Substitutions in an antibody Fv modelled against acylphosphatase

The target is an acylphosphatase from Planctomycetota, possibly a single domain of the protein: MFAVQVRYYGRVQGVGFRATARDTARGFKLGGWVRNEPDGTVLLHAQGPESEVEAFLADLHERMSRFITREERTSVAASDKFSSRFEILR

The starting Fv, numbered sequentially along each chain, is: VH: QVQLQQSGPELVKPGASVKMSCKASGYTFKKYAMGWVKQRTGQGLEWIGEIYPGEGITYYNEKFKDKATLTADKSSNTAYMQLSSLTSEDSAVYFCARRDLGDHNRMGYWGQGTTVTVSS VL: DIELTQSPASLSASVGETVTITCRASGNIFKLLAWYQQKQGKSPQLLVYKASKLADGVPSRFSGSGSGTQYSLKINSLQPEDFGSYYCQHWDGGTPPTFGGGTKLEIK

Predicted structure:
Amino acid sequence: MFAVQVRYYGRVQGVGFRATARDTARGFKLGGWVRNEPDGTVLLHAQGPESEVEAFLADLHERMSRFITREERTSVAASDKFSSRFEILR
Amino acid sequence: QVQLQQSGPELVKPGASVKMSCKASGYTFKKYAMGWVKQRTGQGLEWIGEIYPGEGITYYNEKFKDKATLTADKSSNTAYMQLSSLTSEDSAVYFCARRDLGDHNRMGYWGQGTTVTVSS
Amino acid sequence: DIELTQSPASLSASVGETVTITCRASGNIFKLLAWYQQKQGKSPQLLVYKASKLADGVPSRFSGSGSGTQYSLKINSLQPEDFGSYYCQHWDGGTPPTFGGGTKLEIK
């Protein structure tokens, strides 16, 4: 199971980023979550077939590119909790 | 140019198994899911399942999980579907279709179909 | 699981007419709906995806619309090559893809 976390920097809070991520995740065979971080970044976890996760991240980047100044991607262990659903966390 | 070439028609007896193929060309085989769809004569379309050839991950419609087995061979860019314990209900045309991943409901490329006829 | 209800099940129309086929979902599908055309004896062909986006090479007389649970495919100025069956399809990544029951379009 392919799993990554991505930290997004820029004007990424208060611009509909989390809602856009959830909406974009619909129709992809993946699970995960997205949340605002206290330091002003957005943290996203995605897991599933590698082709699904990569396509989702590319689509999300295209939709939100004007707000993103930097992304940091980290490979992570897959979570049993979010195997088939993509959620906004608070 | 993306092409999906399916194997030829099958005439088989009840209780047997059949394995059909879908050879892909014109794109990176392991980067896209390959779906399979059943259509009985004069009837609609039923999704059977899909395979991710890169990892070998499969997903099945619950209706078909005990009927169909999906595999893929990355070295030949070929996806396979095996149907087991055939009955007359399995007589149909079976399509493979590549599912695009950037725009979720997009099965833009279809094979020509493999007709399976189950007769005693 | 989302169920799709297509209507009408069949219709006849003349060349040059405009027709509309509908697809109703049992719950909100967030425009995750595609339309396919299938001519007799052939494989399905994608016409529309994401409810309203035309696939490459599809004539502009085809258009899709809708939101929430209600979606339509409109065919302006019917041509002889438009006869066949039309299917809507939904998939949200979490449940199996589902197809509508189909609409058979016959040209008078």

All structures and effects on binding are computed rather than measured, and may be mistaken.

Round 1 applies VH Y52T + VL D92A to the starting Fv, the first baseline, and gives a far poorer predicted binder. VH Y52, in CDR-H2, lies against target P49 and E52 and hydrogen bonds to the latter, whereas VL D92, in CDR-L3, only grazes target R26, G27 and F28. The variant cannot be placed reliably. Loss of the tyrosine is the likelier cause, although the pair does not isolate it.

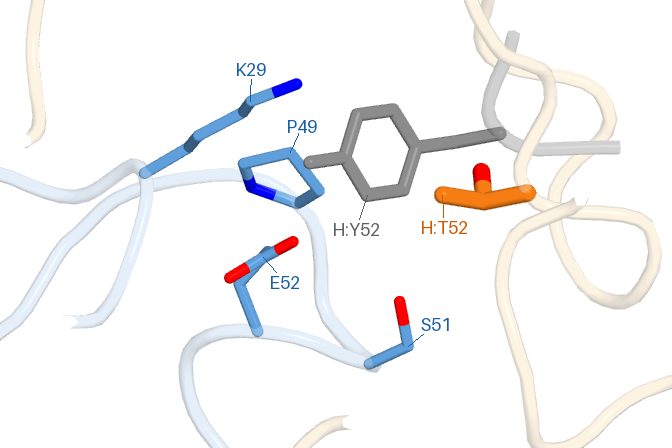
VH Y52T near target K29, P49 and E52, with the old side chain gray, the new one orange and target residues blue. In every panel, a dashed line is a polar contact in that particular model; the text goes by what most predictions agree on, which may be fewer bonds.

In round 2, VL F30L + VL K50L is strongly disfavored by the calculation. VL F30, in CDR-L1, rests against target R26, and VL K50, in CDR-L2, sits near the similarly charged target R63. Removing that repulsion might be expected to help, but no dependable binding mode emerges to show which substitution does the harm.

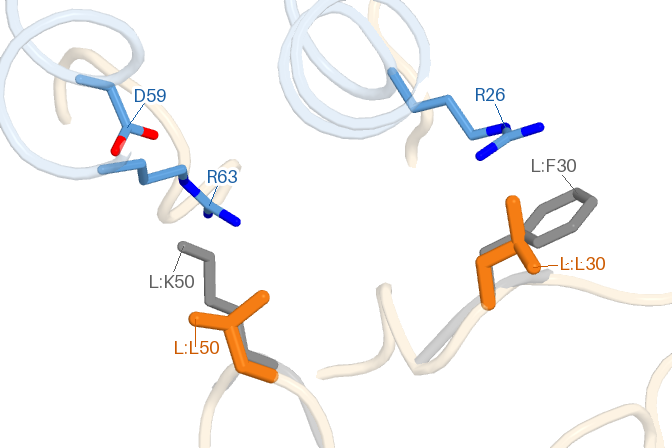
VL F30L + VL K50L overlaid on the baseline pose, with target R26, D59 and R63.

With VH Y59L + VH H104T in round 3, the modelled interface deteriorates sharply. VH Y59, in CDR-H2, covers target K29 and P49, while VH H104, in CDR-H3, has no persistent contact. The variant's placement is uncertain. Leucine may be a poor replacement for the broad ring, though an effect on CDR-H3 shape is also possible.

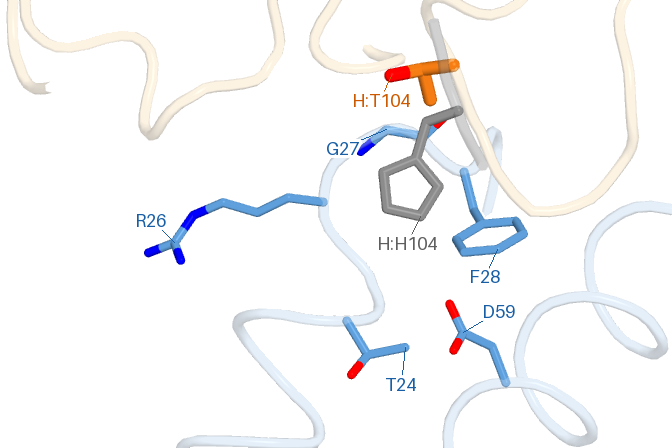
VH H104T overlaid on the baseline pose, with target R26, G27, F28 and D59.

Round 4 tests VH E55M alone, which is far inferior by the score. The CDR-H2 glutamate contacts target P49 and E50 and hydrogen bonds to the target E50 backbone. With methionine, no reliable complex is found, suggesting that this site needs a good hydrogen-bond acceptor more than a hydrophobic chain.

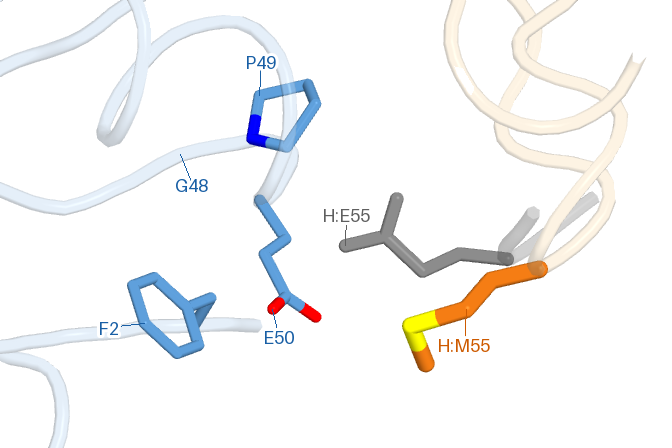
VH E55M overlaid on the baseline pose, with target F2, P49 and E50.

In round 5, VL W91I + VL D92M is a better predicted binder and becomes the baseline. In CDR-L3, VL W91 lies across target G27, F28 and K29, whereas the isoleucine only brushes G27; VL M92 stays peripheral, near target R26. Polar contacts appear elsewhere: VH E50 forms a salt bridge with target K29, VH N105 hydrogen bonds to the target G27 backbone, and the backbones of VL G93 and target R26 pair. Removing the bulky indole may let neighboring loops settle closer, but neither substitution is tested alone.

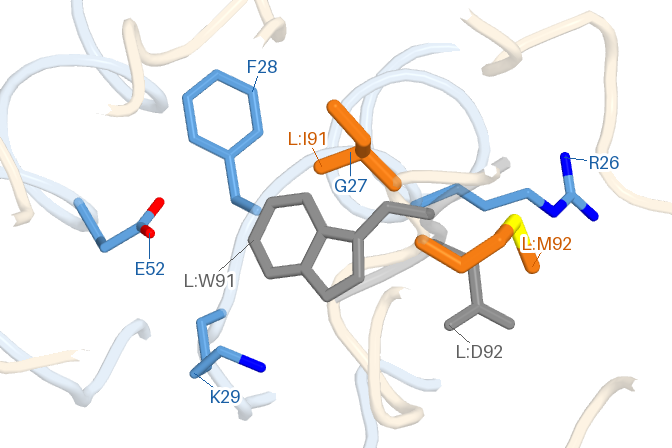
VL W91I + VL D92M beside target R26, G27, F28 and K29.

Round 6 introduces VH L101Y in CDR-H3, and the modelled interface is about as good as before. Leucine contacts target S51 and E52; tyrosine contacts target S51 and A55, and the salt bridge from VH E50 to target K29 disappears. The larger ring seems merely to exchange contacts, and it is not retained.

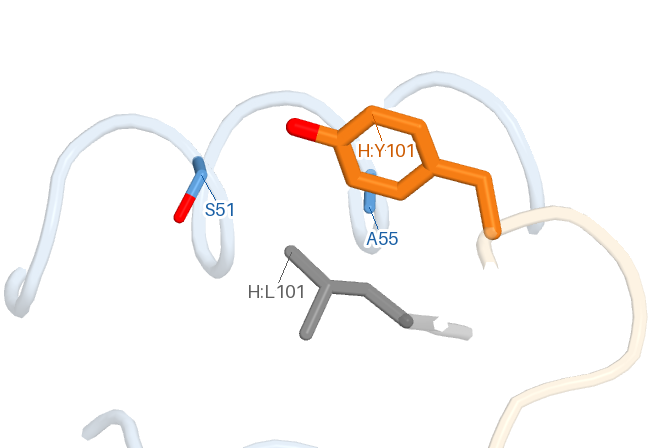
VH L101Y with target S51 and A55, the earlier binder overlaid on the new pose.

VH E55D + VH L101P, in round 7, is favored by the calculation and carried forward. The shorter aspartate keeps the contact with target P49 and the bond to the target E50 backbone, without pressing against that glutamate. Proline contacts target F28 and E52 in place of S51 and E52, and adjacent VH G102 gains a main-chain hydrogen bond with target G27. Proline may hold CDR-H3 in a suitable shape, though the benefit could come from either substitution.

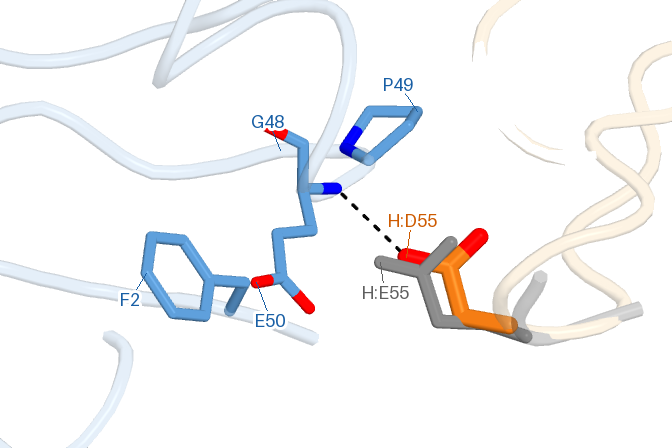
VH E55D beside target G48, P49 and E50.

Round 8, VH Y52K, yields a much poorer predicted binder. The tyrosine's contacts with target P49 and E52 give way to a complex with no trustworthy orientation. Lysine could in principle pair with target E52, so the result suggests that a flat ring matters more here than complementary charge.

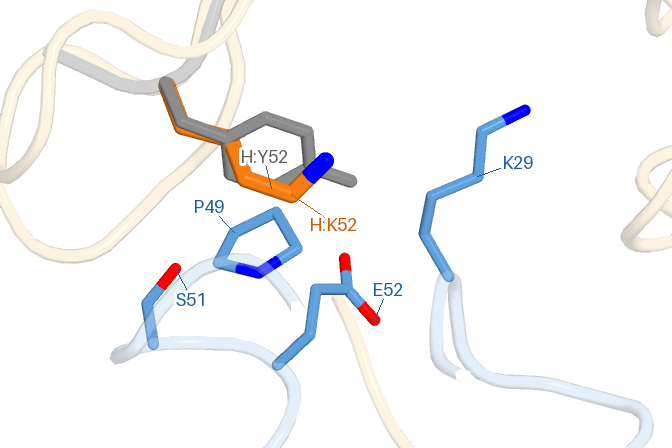
VH Y52K overlaid on the baseline pose, with target K29, P49 and E52.

In round 9, VH Y59Q is inferior by the score. Tyrosine rests on target K29 and P49, but glutamine scarcely reaches K29. The hydrogen bonds from VH N105 to target G27 and from VL G93 to target K29 are lost, although the VL T95 backbone picks up that lysine. The ring probably offers the proline and the lysine's aliphatic stem a surface that a flexible amide cannot.

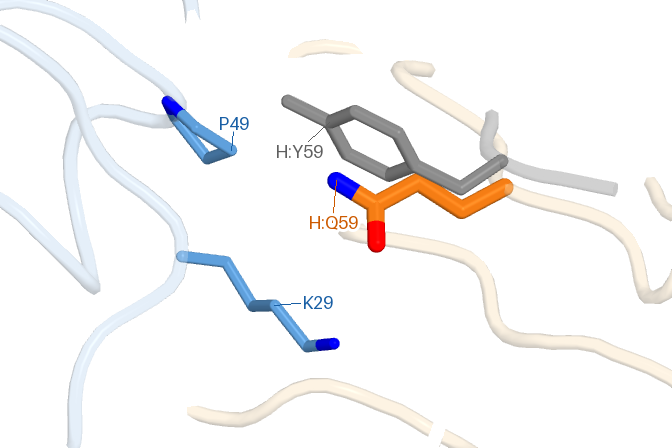
VH Y59Q beside target K29 and P49.

Round 10 combines VH N105A + VL G93E, and the modelled interface deteriorates severely. In the baseline, VH N105 of CDR-H3 bonds to the target G27 backbone, and the VL G93 backbone bonds to target R26 and K29. The variant has no well-defined placement. Alanine cannot make the side-chain bond, and glutamate may disturb a conformation that glycine allows; either could be responsible.

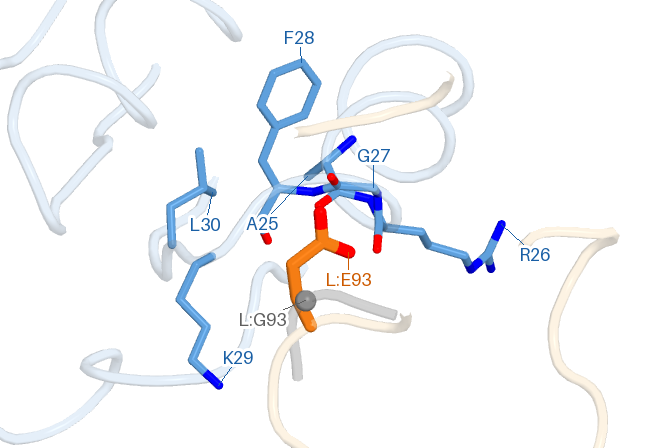
VL G93E overlaid on the baseline pose, with target residues A25 through L30.

VH R99T, in round 11, is neither favored nor disfavored by the calculation, so the arginine stays. This CDR-H3 residue forms a salt bridge with target E52, while threonine makes no lasting contact. VH P101 also loses target F28, VH G102 its bond to target G27, and VH D103 a salt bridge with target R63. Only packing of VH E50 against target K29 is gained, so the contacts do not readily explain the tolerance.

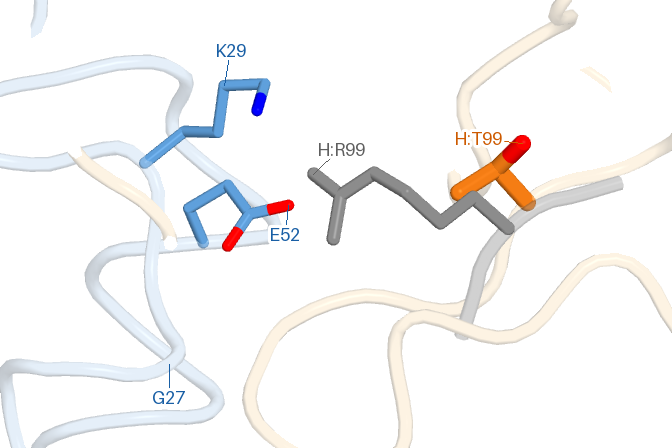
VH R99T with target G27, K29 and E52.

With VL L32F in round 12, the modelled interface improves, giving a new baseline. This CDR-L1 leucine touches target R26, and phenylalanine extends the contact to target G27. Glycine leaves the helix backbone exposed, which plausibly suits a flat ring. VH Y52 loses its hydrogen bond to target E52, but like-charge approaches also vanish, between VH D103 and target D59 and between VL K50 and target R63.

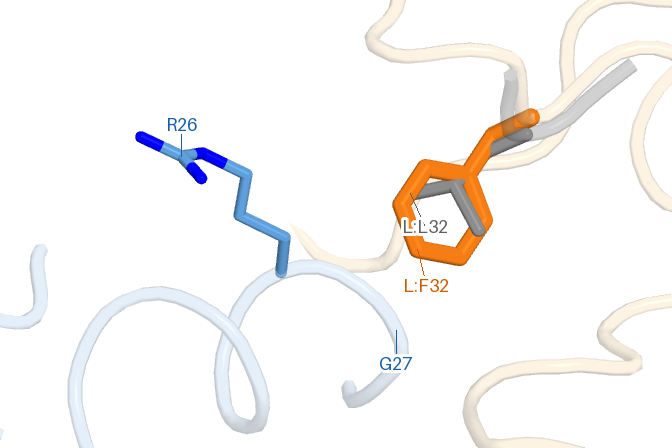
VL L32F beside target R26 and G27.

Round 13 tests VH Y52F + VH N105Y, a poorer predicted binder. Phenylalanine preserves the packing of VH Y52 on target K29, P49 and E52, whereas VH Y105 gives up the bond to target G27 and finds no stable partner. VH P101 loses target E52, and VL M92 settles against target R26. The contacts point toward loss of the asparagine, without proving it the cause.

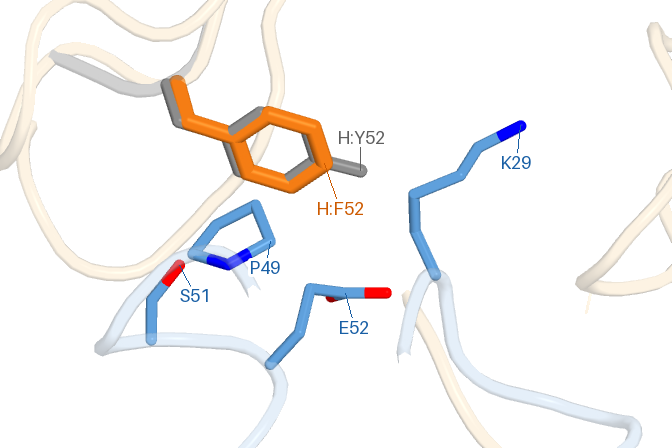
VH Y52F beside target K29, P49 and E52.

In round 14, VL F30E + VL G94R is roughly level by the score and is not adopted. Glutamate keeps the phenylalanine's contact with target R26 and adds a salt bridge. VL G94, in CDR-L3, skims target R26 and F28, while arginine hydrogen bonds to the target A25 backbone. VH Y52 regains its bond to target E52, and VL M92 closes on target R26. The cost of desolvating new charges may offset these gains.

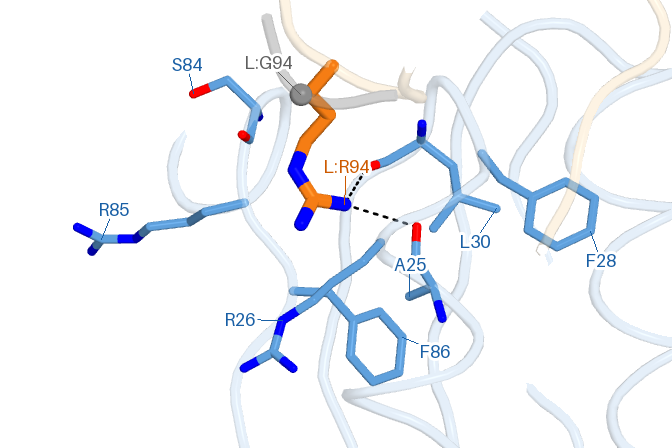
VL G94R with target A25, R26, F28 and R85.

VH R99W + VL G93K, in round 15, is heavily disfavored by the calculation. Tryptophan replaces the salt bridge to target E52 with a glancing contact. Lysine keeps the glycine's main-chain bond to target R26, lies against target A25, R26 and F28, and bonds to the target L30 backbone. VH E50 and VH Y52 regain polar contacts, while VH D103 nears the acidic target D59. These mostly added contacts do not explain so large a decline. Since threonine is tolerated at VH 99, bulk at either site is a likelier cause than the missing salt bridge.

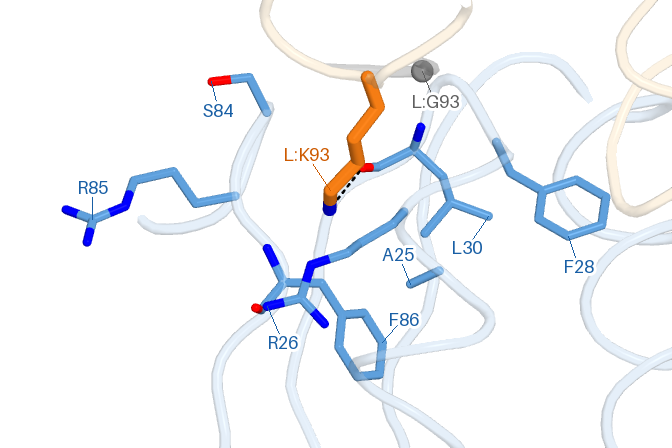
VL G93K with target A25, R26, F28 and L30.

Under VH D55E + VH G102R in round 16, the modelled interface deteriorates. Both acids bond to the target E50 backbone and lie near its negative charge, but glutamate also presses against it. Arginine reaches target A55 and forfeits the glycine's main-chain bond to target G27, while VH P101 leaves target F28. Restored hydrogen bonds from VH Y52 to target E52 and from VL G93 to target K29 apparently do not compensate.

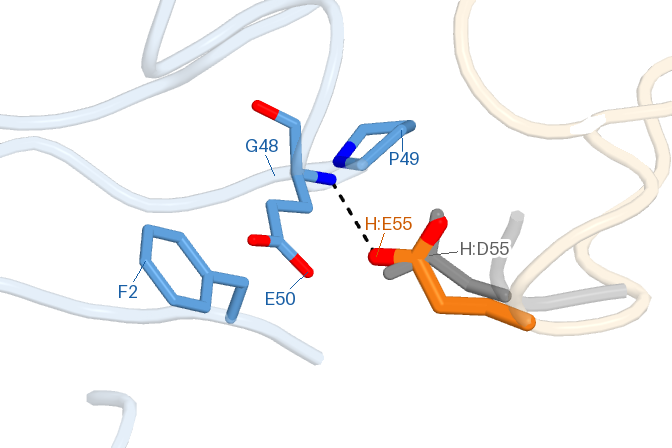
VH D55E beside target G48, P49 and E50.

Round 17 introduces VH I57Y + VL F32Q, which is inferior by the score. In CDR-H2, tyrosine keeps the isoleucine's contact with target P49 and adds packing and a backbone-directed hydrogen bond at target M1. Glutamine, however, hardly meets target R26 and G27, and VH N105 now touches target G27 without bonding to it. Loss of the VL ring plausibly outweighs the gain, in keeping with round 12.

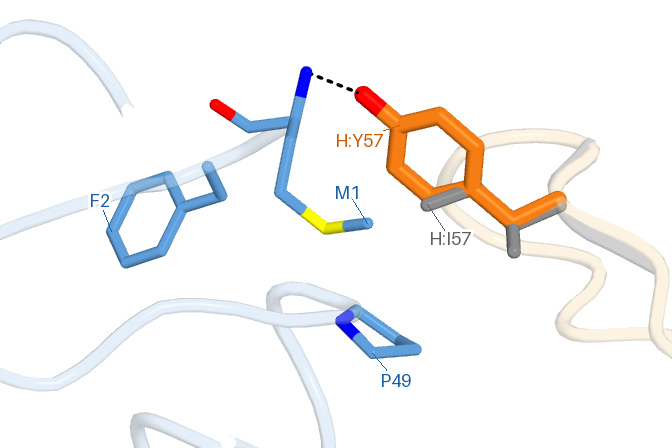
VH I57Y beside target M1, F2 and P49.

The best design overall is the round 12 baseline, carrying VH E55D + VH L101P + VL L32F + VL W91I + VL D92M. It is a far better predicted binder than the starting Fv, with a confidently modelled interface. Its sequence is: VH: QVQLQQSGPELVKPGASVKMSCKASGYTFKKYAMGWVKQRTGQGLEWIGEIYPGDGITYYNEKFKDKATLTADKSSNTAYMQLSSLTSEDSAVYFCARRDPGDHNRMGYWGQGTTVTVSS VL: DIELTQSPASLSASVGETVTITCRASGNIFKFLAWYQQKQGKSPQLLVYKASKLADGVPSRFSGSGSGTQYSLKINSLQPEDFGSYYCQHIMGGTPPTFGGGTKLEIK

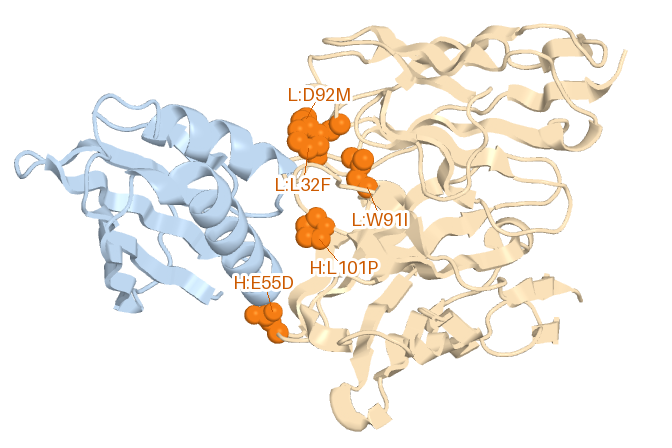
The final complex, with the target pale blue, the binder pale orange and side chains that differ from the start as orange spheres.

The predictions favor a binder that covers target R26 to K29 and target P49 to E52 with rings and hydrogen bonds to their exposed backbone. In CDR-H2, this means aromatic residues at VH 52 and VH 59 over target K29 and P49, hydrophobic contact from VH 57, and an acceptor such as aspartate at VH 55 for the target E50 backbone. Around target R26 and G27, they favor phenylalanine at VL 32. On the evidence of paired substitutions, they also favor proline at VH 101, asparagine at VH 105, glycines at VH 102 and VL 93, and a residue smaller than tryptophan at VL 91.

The calculation argues against replacing the CDR-H2 rings with small or flexible side chains, placing methionine at VH 55 and, less certainly, enlarging the glycines whose backbones bond to the target. Salt bridges are a weak guide here: designs that lose the one at VH 99 or gain one at VL 30 show little change in predicted binding.